Target, an HTH arsR-type domain-containing protein from Gemmatimonadota: MPNTHLVRAIEPAALARAADIIKLLGHAERLKIVEVLENNAATVTEIQDALDLPQAIVSQHLAKMRGCDIVAARRDGNHVYYRIVEPKVHHILNCIRHCDT

Starting antibody Fv, with heavy (HC) and light (LC) chains each numbered sequentially: VH: DVQLQESGPSLVKPSQTLSLTCSVTGDSVADYSWSWIRKFPGNRLEYMGFVSAHRGTKYNPSLKSRISITRDTSKNQYYLDLNSVTTEDTATYYCANDFLDYWGQGTLVTVSA VL: DIVLTQSPATLSVTPGNSVSLSCRASQSVNKLLHWYQQKSHESPRLLIKYASTLESGIPSRFSGSGSGTDFTLSINSVETEDFGMYFCQQDYLRIHTFGGGTKLEIK

The two are predicted to dock like this:
């Protein structure tokens, strides 16, 4: 028999997407930002306050993550709120959280 | 403040295409993501899909190739096209923003011969 | 697909009493669960986001709790304006799903 039962390749598009996500989240400050956003939407100012990071740094990270569709933005009055829209981020955070040893 | 308003026909015949327009004020459809949701008789809600500024569109698998969501940034509108409708597509259709905290008023579409 | 099961389907209550509505997810959604109210002839209204965060402008008699698969919406001292449908919604996947709803009606 062909050995198609032994190995199932990840879909090429899914593999490419995962690689983009992993590459972008390979940065400690971006991981901290997505941790802040894990259970609530937040503005740049709220993220700055939580992480003690300069506005320009937070904005640059958010722009990169938005361009990769890891976070989304929404205007509400004079504020722009960000939230996680990529489900794989939640899996990555859970893995980090539970990998104690 | 963001406001959304659905418009389109209230009656569609089986096998035709249901076409709806969402007019947006207070924000730009060129940015962010914009959604369509429907509520069937009996109060079941179904998220249909979205159009995104960065990744195009994504649709509920239950609708597969029947659904198309597009936008016209010059009119600040986005659209739902649902092909080959049946009576089971009778529902109230809503447009909404990505966060689903701003919804249109909804428009009832009846599919009947 | 993530299935959200709401119970009870209908809940009859006398105004002034308190109630709890249940939403159970077929797999963990962490805290990415939101609650909506829909009154007759109105669009859905966001009440609770991220399981427990009260949306701006929503009365404090509404509260939410839960994480993972089991979630609760509580209404303390139900008022006549609270009657209607209540839906939970998961935001864990980009294609969201809604619960079947709980109808809150006057006893």

All structures and binding effects here are a model's predictions, not measurements.

## Round 1

What would you expect from LC D91E? Expect stronger binding, probably. This CDR-L3 residue keeps its salt bridge to target R83 and now also packs against it, perhaps thanks to glutamate's extra methylene. Contacts with target N39 and A41 appear, while hydrogen bonds to R83 and H91 disappear. The variant becomes the parent sequence.

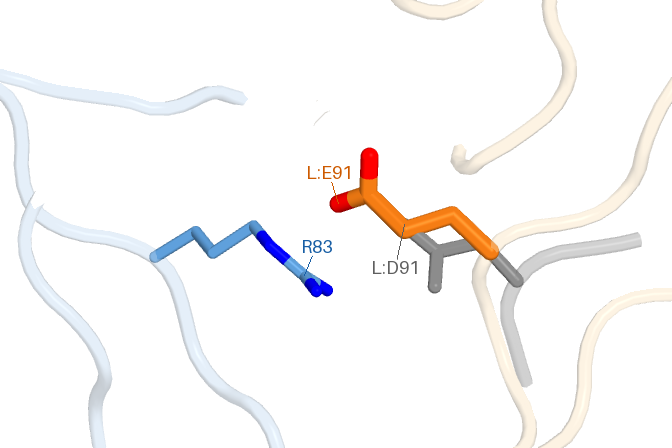
LC D91E beside target R83, with the old side chain gray, the new one orange and the target blue. Dashes in these pictures mark polar contacts in a single prediction; the text follows the consensus of the predictions, so the two can differ.

## Round 2

How is binding affected by LC N30V? Very negatively, by prediction. In CDR-L1, N30 only grazes target E38, N39 and H90, yet with valine the model cannot place the antibody reliably. Such faint contacts do not explain the drop.

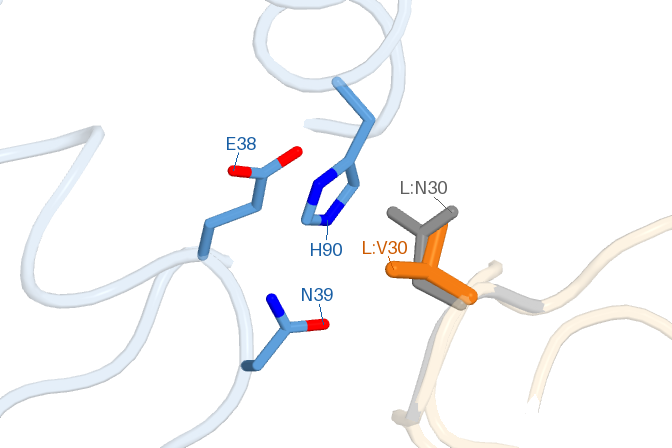
LC N30V, laid onto the parent's pose, near target E38, N39 and H90.

## Round 3

What does HC Y32R + HC F99L + HC Y102W + LC E91S do to recognition? Predicted recognition suffers badly. In the parent sequence, HC Y32 lies against target A73, R74 and R75, HC F99 against A41, R74, Y81 and R83, HC Y102 hydrogen-bonds to D76, and LC E91 pairs with R83. No dependable complex emerges, and the blame cannot be divided here.

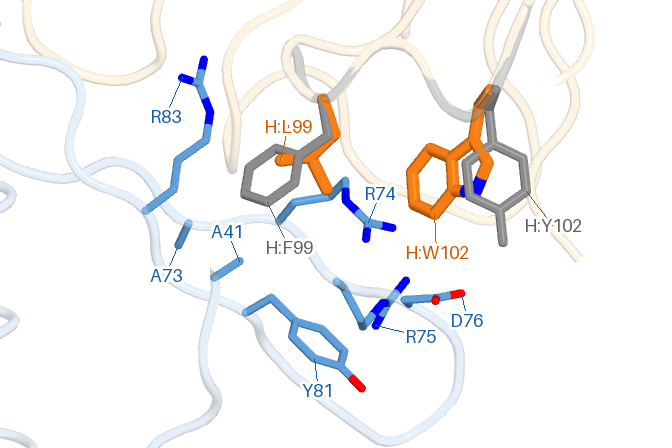
HC F99L and HC Y102W, laid onto the parent's pose, near target R74, D76, Y81 and R83.

## Round 4

How would you rate HC N97K + LC R94Y? Very harmful, most likely. Lysine brings a positive charge to CDR-H3 beside target R74, which N97 only brushes. Tyrosine removes a CDR-L3 arginine that pairs with target E86 and rests on P87. Either could explain why the model finds no convincing arrangement.

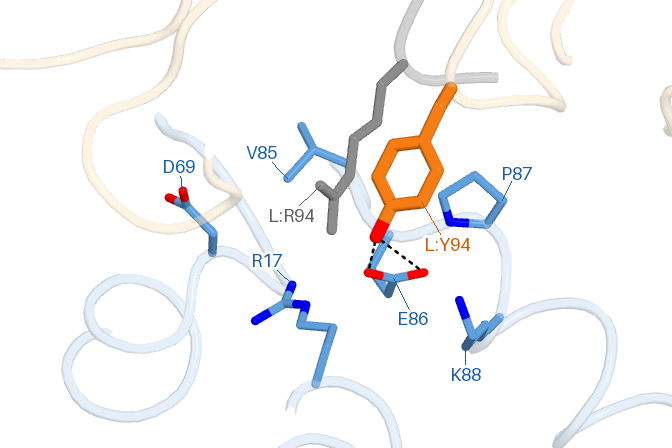
LC R94Y near target R17, E86 and P87.

## Round 5

What would you expect from LC Y50H? Expect much weaker binding, likely. The CDR-L2 tyrosine rests on target N40 and A41, whereas histidine leaves the docking uncertain. Its smaller, more polar ring may cover this loop poorly.

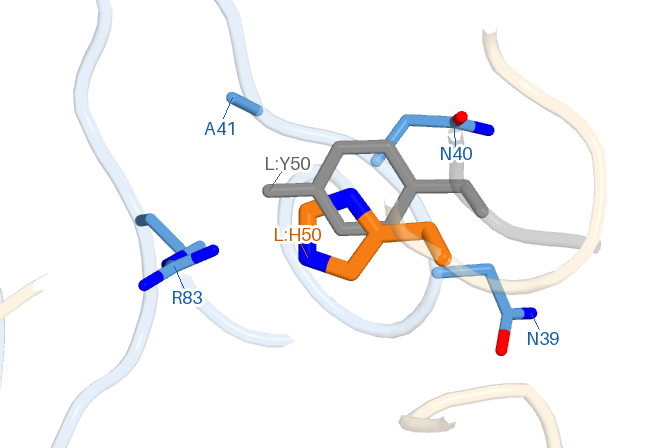
LC Y50H near target N39, N40 and A41.

## Round 6

How is binding affected by HC F99I? Very negatively, the model suggests. From CDR-H3, phenylalanine nestles among target A41, R74, Y81 and R83. Isoleucine yields no reliable complex, perhaps because it lacks a flat aromatic face to lay against arginine and tyrosine.

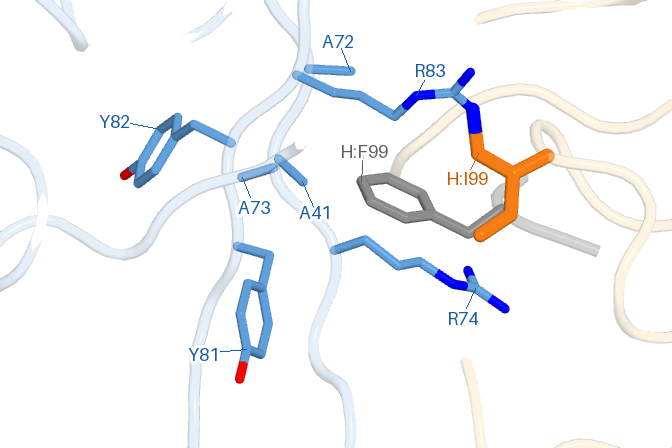
HC F99I among target A41, R74, Y81 and R83.

## Round 7

What does HC F99L alone do to recognition? Predicted recognition suffers sharply. Leucine branches differently from isoleucine but also gives no trustworthy fit at target R74, Y81 and R83, suggesting that hydrophobicity is not enough. This substitution alone could account for round 3.

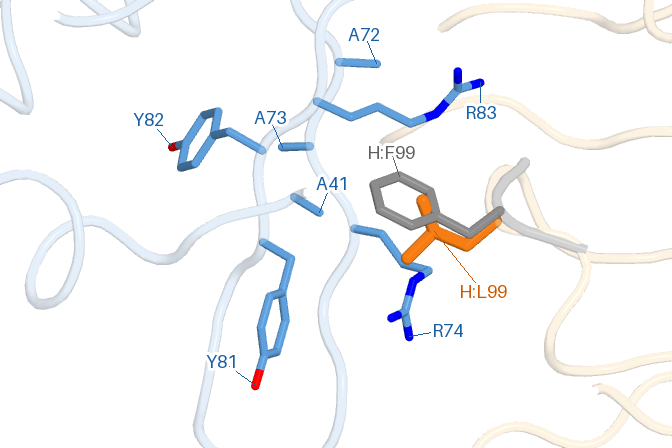
HC F99L, laid onto the parent's pose, among target A41, R74, Y81 and R83.

## Round 8

How would you rate LC L93G? Beneficial, most likely. Leucine packs against target P87, which glycine hardly reaches. LC E91 also loses its hold on target R83, and LC L32 leaves H90. The contacts do not explain the gain, though glycine may let CDR-L3 relax. This becomes the parent sequence.

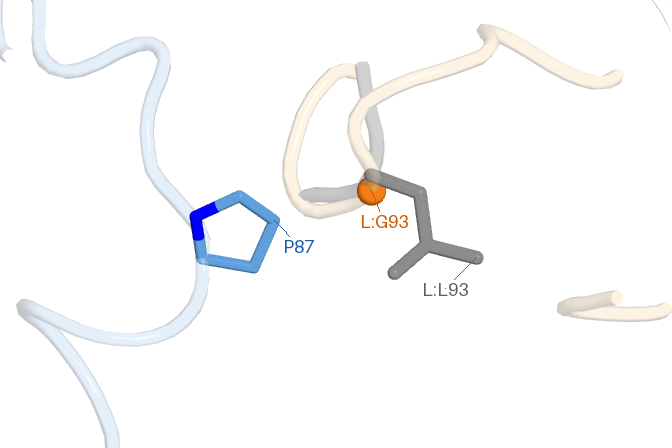
LC L93G beside target P87.

## Round 9

What would you expect from HC H54Y + HC N97E + HC F99W + LC V29I? Expect much stronger binding, probably. HC E97 turns a glancing contact with target R74 into a salt bridge, and HC W99 offers a larger ring to the four residues phenylalanine touched. HC Y54 only skims target R66, where histidine packed, and LC 29 stays without lasting contact.

Elsewhere, LC E91 regains its bridge to target R83, the HC D98 backbone bonds to R83, and LC N30 bonds to the E38 backbone, while HC D27 loses its bridge to R75. The CDR-H3 changes are plausible contributors, but this round cannot separate them. All four enter the parent sequence.

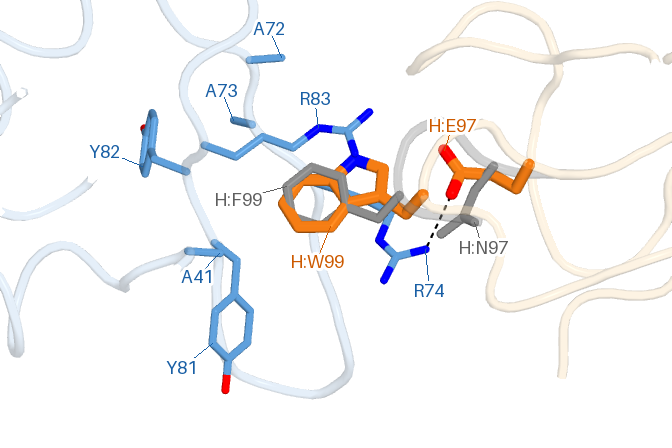
HC F99W and HC N97E near target A41, R74, Y81 and R83.

## Round 10

How is binding affected by HC Y32R + HC Y54E? Positively, by prediction. In CDR-H2, E54 replaces a faint touch with packing and a salt bridge to target R66. In CDR-H1, R32 keeps tyrosine's hydrogen bond to the target R75 backbone, but gives up packing on A73 and R74 and sits near the like charges of R74 and R75.

HC R55 and K58 now pair with target D69, and HC D27 with R75. These bridges may outweigh the repulsion, though neither substitution is tested alone. Both join the parent sequence.

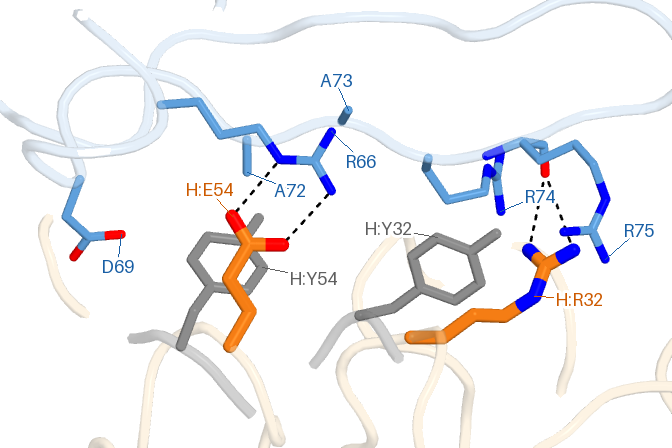
HC Y32R and HC Y54E near target R66, D69, R74 and R75.

## Round 11

What does LC N30Y do to recognition? Predicted recognition suffers greatly. Asparagine hydrogen-bonds to target H90 and the E38 backbone. Tyrosine instead packs against H90 and N94 and bonds to H91, while the HC K58 bridge to D69 and the HC D98 backbone bond to R83 vanish. Since valine also fares poorly, the site seems to suit a small polar amide.

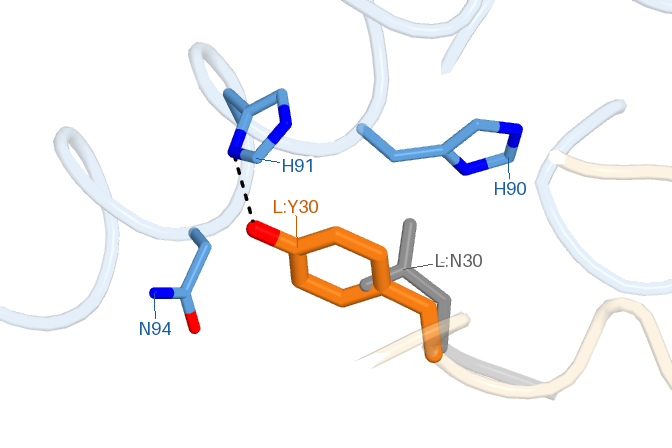
LC N30Y near target H90, H91 and N94, with the old binder laid onto the new pose.

## Round 12

How would you rate LC L32F? Harmful, most likely. In CDR-L1, leucine touches target N39, and phenylalanine adds E38 and H90. However, the same HC K58 and D98 interactions are lost, and HC R55 nears the like charge of target R83. The ring may nudge the whole antibody out of position.

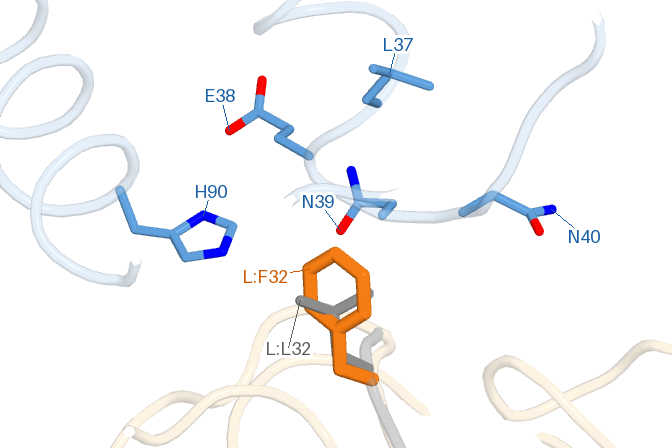
LC L32F near target E38, N39 and H90.

## Round 13

What would you expect from HC E54R + LC L32Y? Expect far weaker binding, likely. HC R54 still packs against target R66 and bonds to its backbone, but like charges replace the salt bridge. LC Y32 trades target N39 for E38, H90 and a bond to the L37 backbone. The HC D27 and R55 bridges also break. Charge reversal and ring bulk may both contribute.

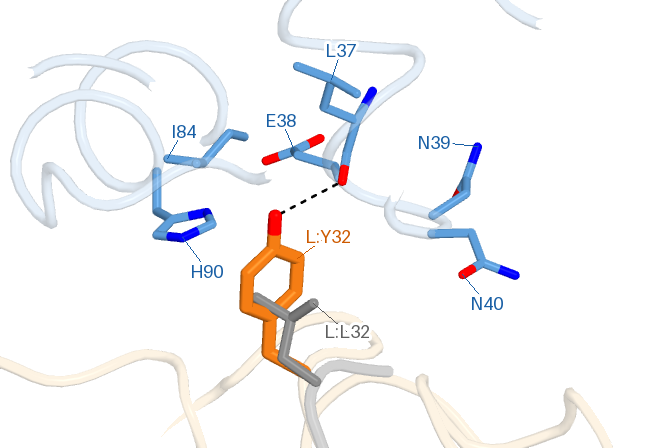
LC L32Y near target L37, E38, N39 and H90.

## Round 14

How is binding affected by HC W99F? Negatively, in the model. Phenylalanine keeps target R74 and R83 but loses A41 and Y81, and the HC D98 backbone bond to R83 goes too. This reversal isolates one substitution from round 9 and suggests that the larger ring fills the site better.

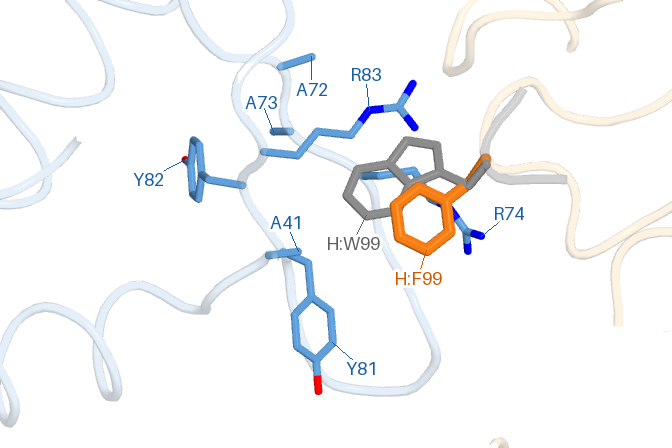
HC W99F among target A41, R74, Y81 and R83.

## Round 15

What does HC W99F + LC E91N do to recognition? Predicted recognition suffers severely. Phenylalanine again packs on only target R74 and R83, while neutral asparagine scarcely reaches R83, forfeiting glutamate's salt bridge. HC K58 also releases target D69. The drop exceeds that of HC W99F alone, pointing to an added cost from LC E91N.

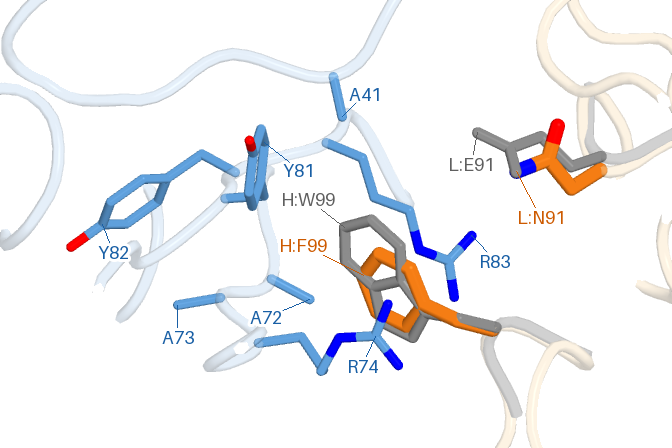
HC W99F and LC E91N near target R74, Y81 and R83.

## What the predictions favor

The best design comes from round 10 and is predicted to bind far better than the start, with a confidently modelled interface. It carries HC Y32R + H54E + N97E + F99W and LC V29I + D91E + L93G.

Its sequence: VH: DVQLQESGPSLVKPSQTLSLTCSVTGDSVADRSWSWIRKFPGNRLEYMGFVSAERGTKYNPSLKSRISITRDTSKNQYYLDLNSVTTEDTATYYCAEDWLDYWGQGTLVTVSA VL: DIVLTQSPATLSVTPGNSVSLSCRASQSINKLLHWYQQKSHESPRLLIKYASTLESGIPSRFSGSGSGTDFTLSINSVETEDFGMYFCQQEYGRIHTFGGGTKLEIK

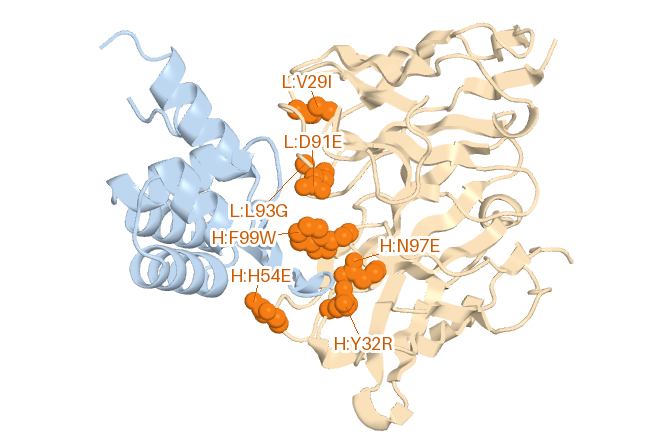
The final complex, with the target pale blue, the binder pale orange and the changed side chains as orange spheres.

The predictions favor a large aromatic at HC 99, set among target A41, R74, Y81 and R83, with tryptophan ahead of phenylalanine. Around it, acids meet the target's strand arginines: HC E97 and D101 at R74, HC D98 and LC E91 at R83, and HC D27 at R75. In CDR-H2, E54 pairs with target R66, while R55 and K58 pair with D69.

On the light chain, they favor a small amide at 30 for target E38 and H90, leucine at 32 against N39, tyrosine at 50 over N40 and A41, and glycine at 93.

They disfavor leucine or isoleucine at HC 99, valine or tyrosine at LC 30, aromatics at LC 32, histidine at LC 50 and losing the acid at LC 91. Positive charges at HC 54 or 97 are also suspect, though tried only in combinations. Added local contacts appear to be a poor trade when they cost salt bridges and hydrogen bonds elsewhere.